Shaping a minibinder against XapR

The target is the bacterial DNA-binding transcriptional activator XapR, or a portion of it: MERVHRIDLKLLRYFLAVAEELHFGRAAARLNMSQPPLSIHVKELENQLGTPLFVRHSRSVALTHAGKILMEESRRLLFSANQAFAARGTDRTR

The starting minibinder has 64 residues: SLSPSEKEEIKRRVAIVLLAFRFVLVKESGSPEEAARQLRKARAFMKKNNISEEIFEKLKKEHA

Backbone model:
């Protein structure tokens, strides 16, 4: 059984940006970062899942079945993250 | 296209990763009361997704 290592919420936020934009370049721009590190973090999440989250054709990006499931649940989880961080006063992210 | 058994295996893998992320929320909670709330949510998620207690406790230790 594969172990889940080096998990933090940034992996999920990066995935969600790509899932919502369906375009790595636009997602990177939204996150104020360049595309290569974004692609690396998304690949890391796919490796931990053992399955691709995106299908890439020519100039299009679509979610896989795993990607659709993760998108739905990641939105719920990140909403809960805002509640969990509220007492700290430093939990704002873009 | 994926078979029903392949879809179910993918769903299981996603659920395990999501449970690991929920333990990040427990660890990063701003108060003991909020950590307890997040832990209850993680347990409910485990039960909804039929994740075993053994896997739950393993992930809890890994993110302690």
């Amino acid at each position: 059984m594969e172990r889940v290592h080096r998990i933090d919420l940034k992996l999920l936020r990066y995935f969600l940006a790509v899932a919502e934009e369906l375009h790595f370049g636009r997602a990177a721009a939204r996150l104020n970062m360049s595309q290569p590190p974004l692609s690396i973090h998304v690949k890391e999440l796919e490796n931990q899942l053992g399955t691709p989250l995106f299908v890439r054709h020519s100039r299009s990006v679509a979610l896989t079945h795993a990607g659709k499931i993760l998108m739905e649940e990641s939105r719920r989880l990140l909403f809960s993250a805002n509640q969990a961080f509220a007492a700290r006063g430093t939990d704002r992210t873009r | 296209s994926l078979s029903p058994s392949e879809k179910e295996e993918i769903k299981r893998r996603v659920a395990i990763v999501l449970l690991a992320f929920r333990f990040v929320l427990v660890k990063e909670s701003g108060s003991p009361e909020e950590a307890a709330r997040q832990l209850r949510k993680a347990r409910a998620f485990m039960k909804k997704n039929n994740i075993s207690e053994e896997i739950f406790e393993k992930l809890k230790k890994e993110h302690a």

The site is a largely helical surface where target Ile7, Leu9, Leu12, Leu45, Leu49, Leu70 and Leu77 form a nonpolar patch. Target His65 and Ala66 lie toward one end, and Ser80, Ala84 and Arg88 toward the other. The binder lays its first helix across the patch, and its second helix reaches the area around target Ala84.

All structures and binding outcomes here are computed, not measured. Each trial is compared with the parent, meaning the best design up to that point.

Trial 1. Is L18M, in the binder's first helix, likely to strengthen binding?

Prediction: Yes, likely by a large margin. Binder Leu18 rests against target Leu70 and Glu73. Methionine keeps both and also reaches target Leu12 and Leu77, which suggests that its longer, flexible chain fits farther in among the leucines. Elsewhere, binder Lys41 gains a hydrogen bond to target Ser80, while binder Phe21 and Leu25 give up some packing. The L18M design becomes the parent.

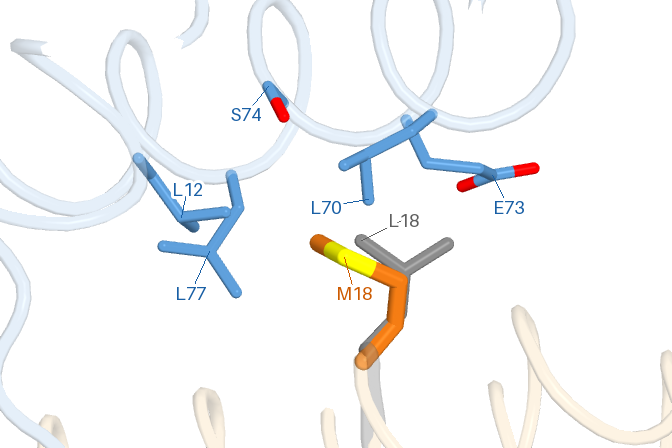
L18M, with the old side chain in gray, the new one in orange, and target Leu12, Leu70, Glu73, Ser74 and Leu77 in blue. Dashes in these pictures mark polar contacts in a single prediction; the text counts only contacts that most of the models share.

Trial 2. How does binding shift, if at all, with L2E and R22M?

Prediction: It shifts downward. Binder Leu2, in the opening loop, lies against target His65, which glutamate only grazes. Position 22 in the first helix touches target Leu77 as either arginine or methionine. Lost packing at His65 is a plausible cause, but the changes are not tested separately. Neither is kept.

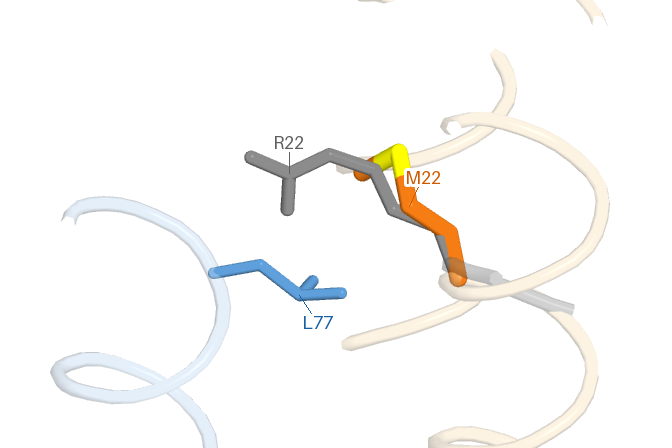
R22M beside target Leu77.

Trial 3. Is binding impaired by M18H?

Prediction: Yes, severely. Binder Met18 nestles among target Leu12, Leu70, Glu73 and Leu77, but the histidine variant cannot be placed reliably, so its contacts are unknown. A rigid, polar ring probably suits this oily spot poorly. Met18 stays.

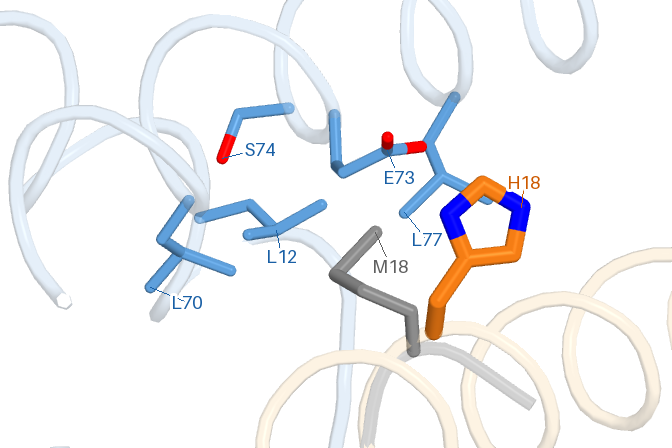
M18H among target Leu12, Leu70, Glu73 and Leu77.

Trial 4. Is V24L likely to strengthen binding?

Prediction: No, it probably weakens it. Binder Val24, in the first helix, touches Ile7 in a target loop. Leucine meets target Asp8 and Leu9 instead. The longer side chain seems to trade a good nonpolar fit for a place partly against a charged residue. The parent keeps valine.

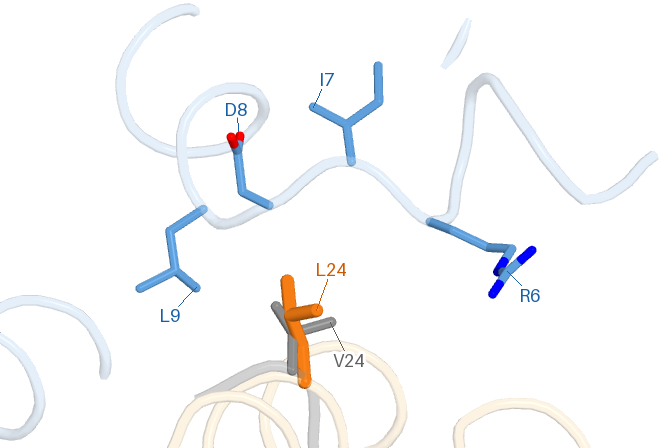
V24L near target Arg6, Ile7, Asp8 and Leu9.

Trial 5. What happens to binding with E28K and Q38Y together?

Prediction: It drops sharply. In the parent, Glu28 of the first helix just brushes target Phe85, and Gln38 of the second helix hydrogen-bonds to target Ser80. No dependable bound arrangement emerges for the variant. Reversing a charge near target Arg88 could be unfavorable, but the tyrosine may also contribute. Both changes are dropped.

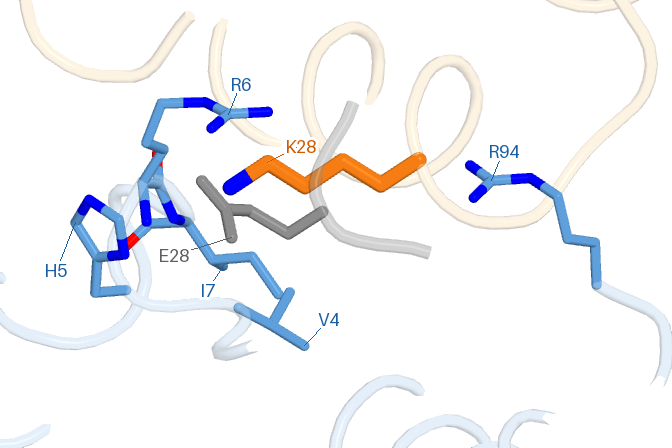
E28K with target Val4, His5, Arg6, Ile7 and Arg94.

Trial 6. Is binding impaired by F21L?

Prediction: Yes, greatly. From the first helix, binder Phe21 reaches target Ile7, Asp8, Leu9, Leu11, Leu12 and Leu45. Leucine picks up target Leu77 but loses Leu9, Leu11 and Leu45, apparently being too small to fill the space the ring occupies. Binder Met18, Val24 and Gln38 also lose contacts, and a new salt bridge from binder Glu28 to target Arg88 does not compensate. Phe21 stays.

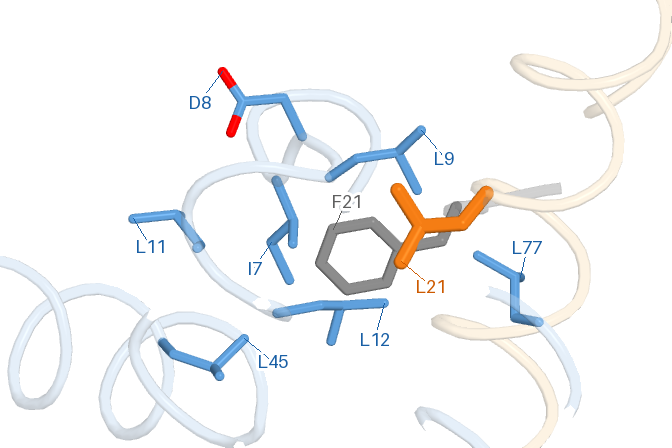
F21L among target Ile7, Asp8, Leu9, Leu11, Leu12, Leu45 and Leu77.

Trial 7. Are K11I and F21K likely to strengthen binding?

Prediction: No, they probably weaken it drastically. Binder Lys11, in the first helix, only skims target Ile69, whereas Phe21 sits deep in the nonpolar patch. The variant has no trustworthy placement. Burying a lysine among leucines is the likelier problem, consistent with the cost of removing the ring in F21L, though K11I is not tested alone. The parent is unchanged.

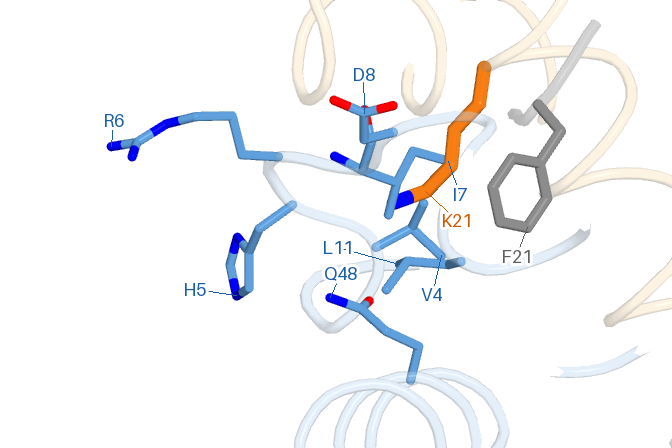
F21K laid onto the parent's pose, near target Ile7, Asp8, Leu11 and Gln48.

Trial 8. How does binding shift, if at all, with M18Y?

Prediction: It shifts far downward. The variant's position on the target is too uncertain to show what replaces methionine's contacts with target Leu12, Leu70, Glu73 and Leu77. Taken with leucine and histidine, tyrosine suggests that binder position 18 needs nonpolar reach without the stiffness and width of a ring. Met18 is retained.

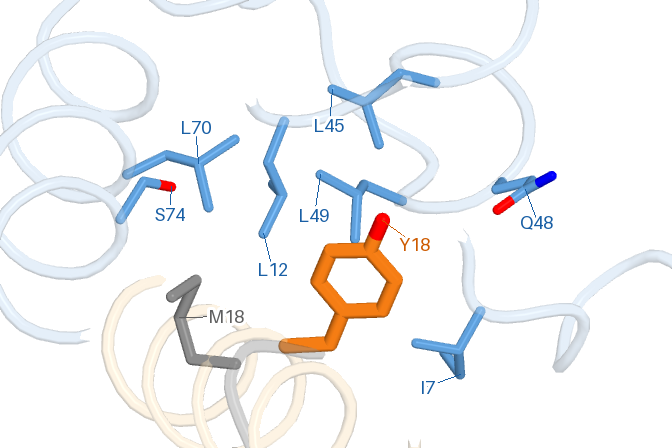
M18Y with target Ile7, Leu12, Leu45, Leu49 and Leu70.

Trial 9. Is binding impaired by Q38F and N50G?

Prediction: Not at all; it is enhanced. Binder position 38 exchanges its hydrogen bond to target Ser80 for packing against Ala84, and binder Leu25 regains contact with target Leu9. Binder position 50, in a loop, makes no lasting contact before or after. A phenyl ring covering the small alanine is an appealing explanation, but glycine could also help by easing the loop's turn. Both changes enter the parent.

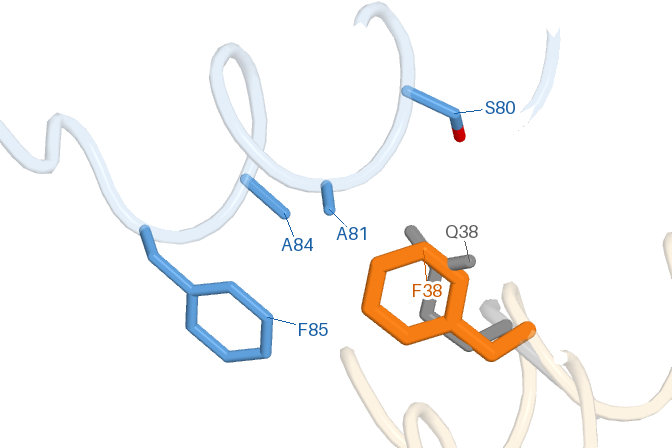
Q38F beside target Ser80, Ala81, Ala84 and Phe85.

Trial 10. Is I10V likely to strengthen binding?

Prediction: No, it probably weakens it. At this position in the binder's first helix, either residue touches target His65 and Ala66, and binder Val24 even gains contact with target Leu9. The contacts do not explain the decline, though the smaller valine may fit less snugly. Ile10 stays.

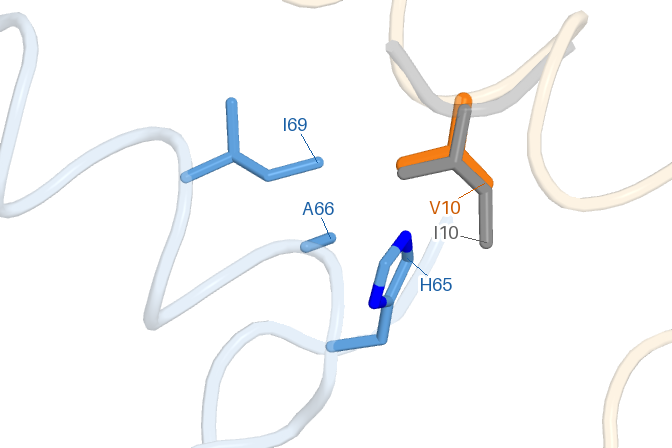
I10V near target His65, Ala66 and Ile69.

Trial 11. Does binding move either way with F45L?

Prediction: It moves downward. Binder Phe45, in the second helix, has only a glancing contact with target Glu73, and leucine has no consistent one. Target Ile7 meanwhile gains binder Ala20 as a partner and loses Val24. These small rearrangements offer no clear cause. The change is not kept.

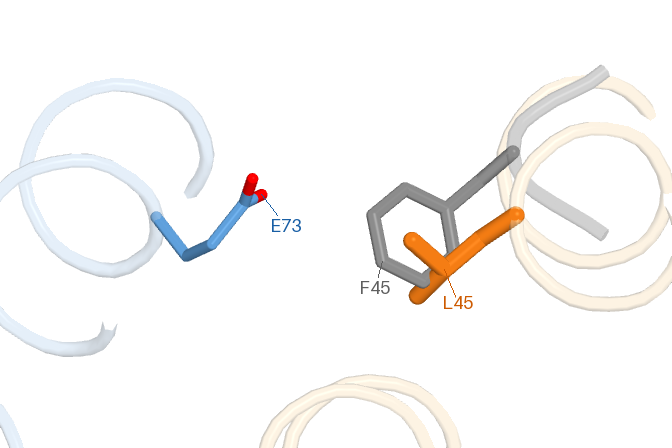
F45L beside target Glu73.

Trial 12. Is binding impaired by R12N and E34K?

Prediction: Yes, heavily. Binder Arg12, in the first helix, has no persistent target partner, and Glu34, in the second, only brushes target Ala84 and Phe85. The variant yields no reliable complex, which such sparse contacts cannot explain. Lysine might repel nearby target Arg88, or either change might unsettle the binder's own helices. Neither is carried forward.

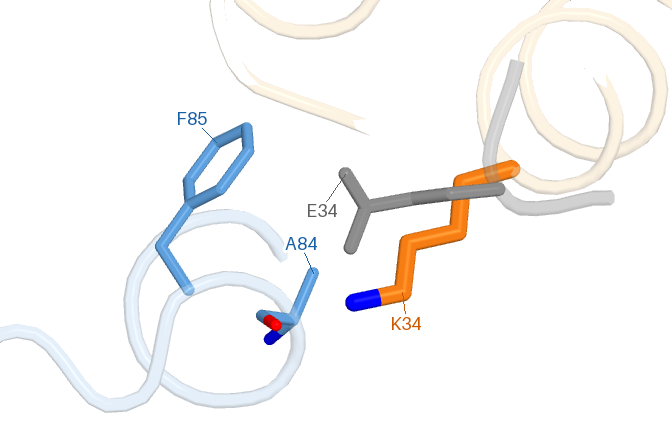
E34K laid onto the parent's pose, beside target Ala84 and Phe85.

Trial 13. Are R13L and L25F, both in the first helix, likely to strengthen binding?

Prediction: No, they probably weaken it greatly. Binder Arg13 hydrogen-bonds to the backbone of target Leu49 and Gly50, while Leu25 fits against target Leu9, Leu77 and Ala81. The variant cannot be positioned with confidence. A leucine side chain cannot make arginine's hydrogen bonds, and phenylalanine may crowd position 25, so either change could be responsible. The parent stands.

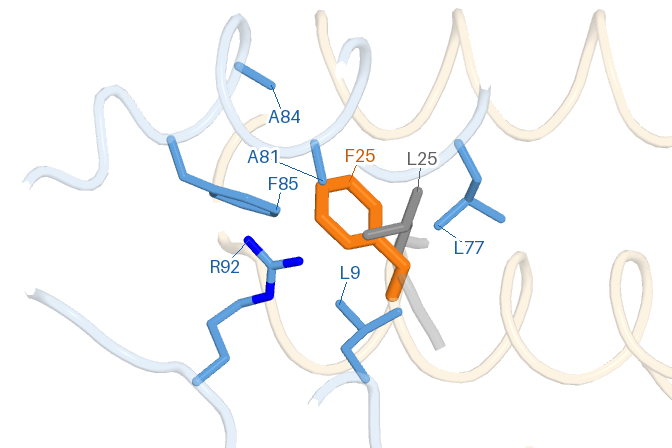
L25F laid onto the parent's pose, among target Leu9, Leu77, Ala81, Ala84 and Phe85.

Trial 14. How does binding shift, if at all, with R22Y?

Prediction: It shifts upward. Both side chains lie against target Leu77, and binder Lys41 now packs against target Ser80. Since position 22 keeps the same partner, the gain may lie in the quality of the contact, with a flat ring covering the leucine better than a flexible, charged chain does. R22Y joins the parent.

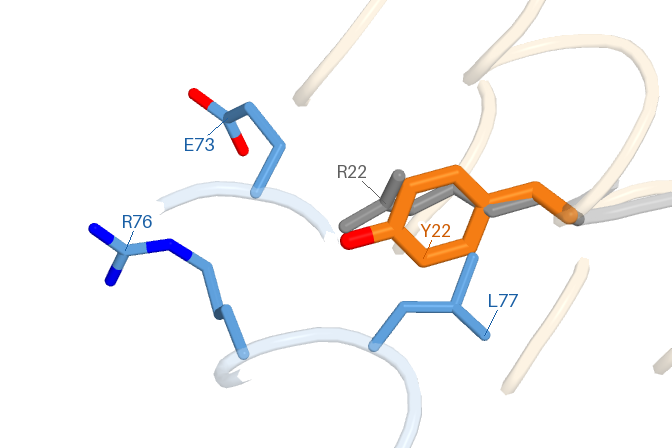
R22Y near target Glu73, Arg76 and Leu77.

Trial 15. Is binding impaired by R37L and F45N, both in the second helix?

Prediction: No, it is roughly preserved. Binder position 37 has no stable target contact either way, and Asn45 gives up the packing of Phe45 against target Glu73. Binder Met18 loses target Leu12 and Leu70, while binder Arg13 gains packing with target Leu49 and binder Phe38 with target Ala81. These shifts may cancel out. Despite the F45L result, the ring appears dispensable in this combination. With no clear gain, the parent stays.

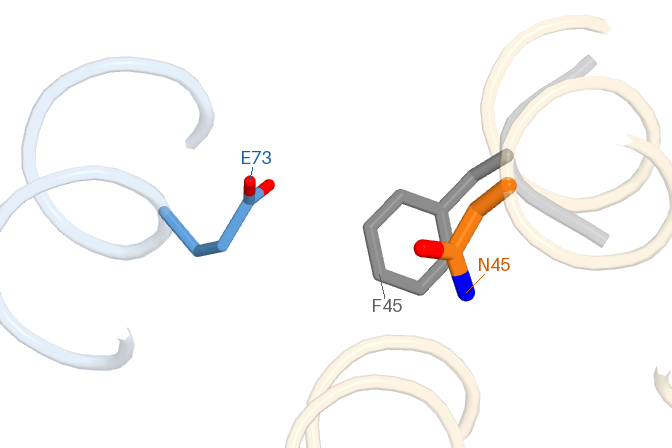
F45N beside target Glu73.

Trial 16. Are I16M and S29E likely to strengthen binding?

Prediction: No, they probably weaken it. Binder position 16, in the first helix, makes no regular contact in either form. Binder Ser29, in a loop, grazes target Arg88, and glutamate adds only light touches to target Ala84 and Phe85. The parent's salt bridge from Glu34 to target Arg88 disappears, perhaps disturbed by the new acid, although an effect of I16M cannot be excluded. Both are discarded.

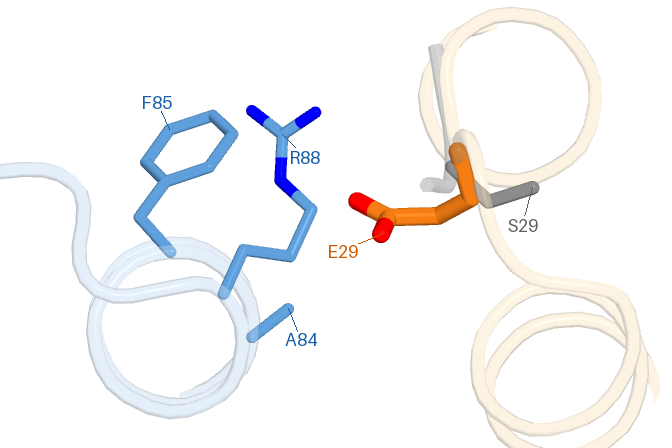
S29E near target Ala84, Phe85 and Arg88.

Trial 17. What happens to binding with A20G and F38T?

Prediction: It falls steeply. Binder Ala20 touches target Val4, and Phe38 covers target Ser80 and Ala84. Neither replacement holds a contact, and binder Lys41 switches from packing to a hydrogen bond at target Ser80. The lost packing probably matters, and glycine and threonine are also poorer helix formers, but the share of each change is unknown. Neither is kept.

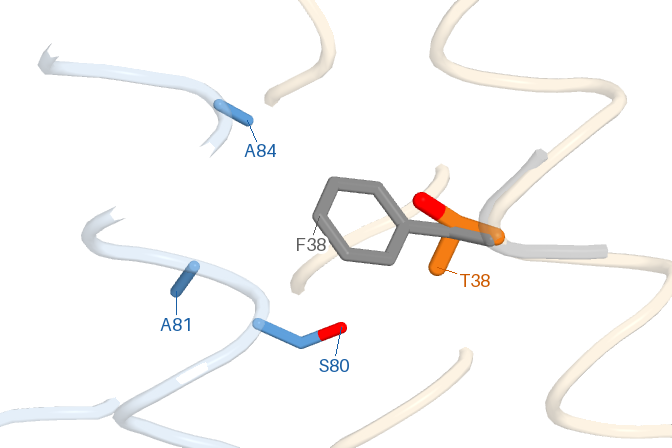
F38T beside target Ser80, Ala81 and Ala84.

The best design overall carries L18M, R22Y, Q38F and N50G, and is predicted to bind far better than the start: SLSPSEKEEIKRRVAIVMLAFYFVLVKESGSPEEAARFLRKARAFMKKNGISEEIFEKLKKEHA

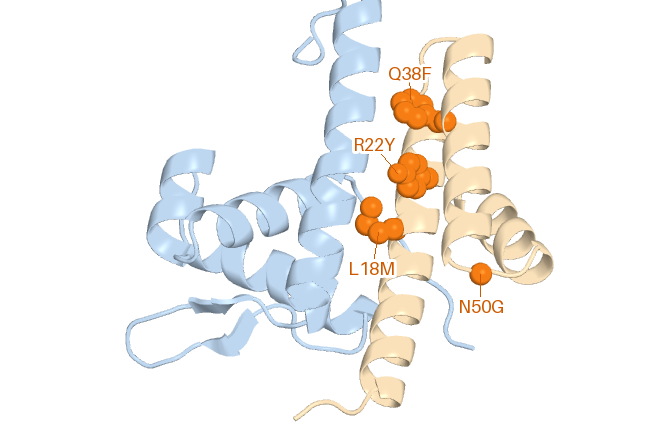
The whole final complex, with the target in pale blue, the binder in pale orange and the side chains that differ from the start as orange spheres.

Against XapR, the predictions favor a first helix with closely fitted nonpolar side chains. At its center, binder position 21 needs a large nonpolar ring to reach target Leu9, Leu11 and Leu45, and position 18 does best with flexible methionine among target Leu12, Leu70 and Leu77. Around them, tyrosine is preferred to arginine at 22, isoleucine to valine at 10, and valine to leucine at 24. Binder Val14, Val17 and Leu25 extend the modelled packing, and Arg13 bonds to the target backbone, though none is tested alone.

On the second helix, the predictions favor Phe38 over target Ser80 and Ala84, introduced together with loop Gly50, and the best design keeps an acidic Glu34 beside target Arg88. They argue against polar rings at binder position 18 and smaller or charged residues at 21. With less certainty, because the changes come in pairs, they also discourage lysine at 28 or 34, glutamate at 2 or 29, losing Arg13, enlarging Leu25, and trimming positions 20 and 38.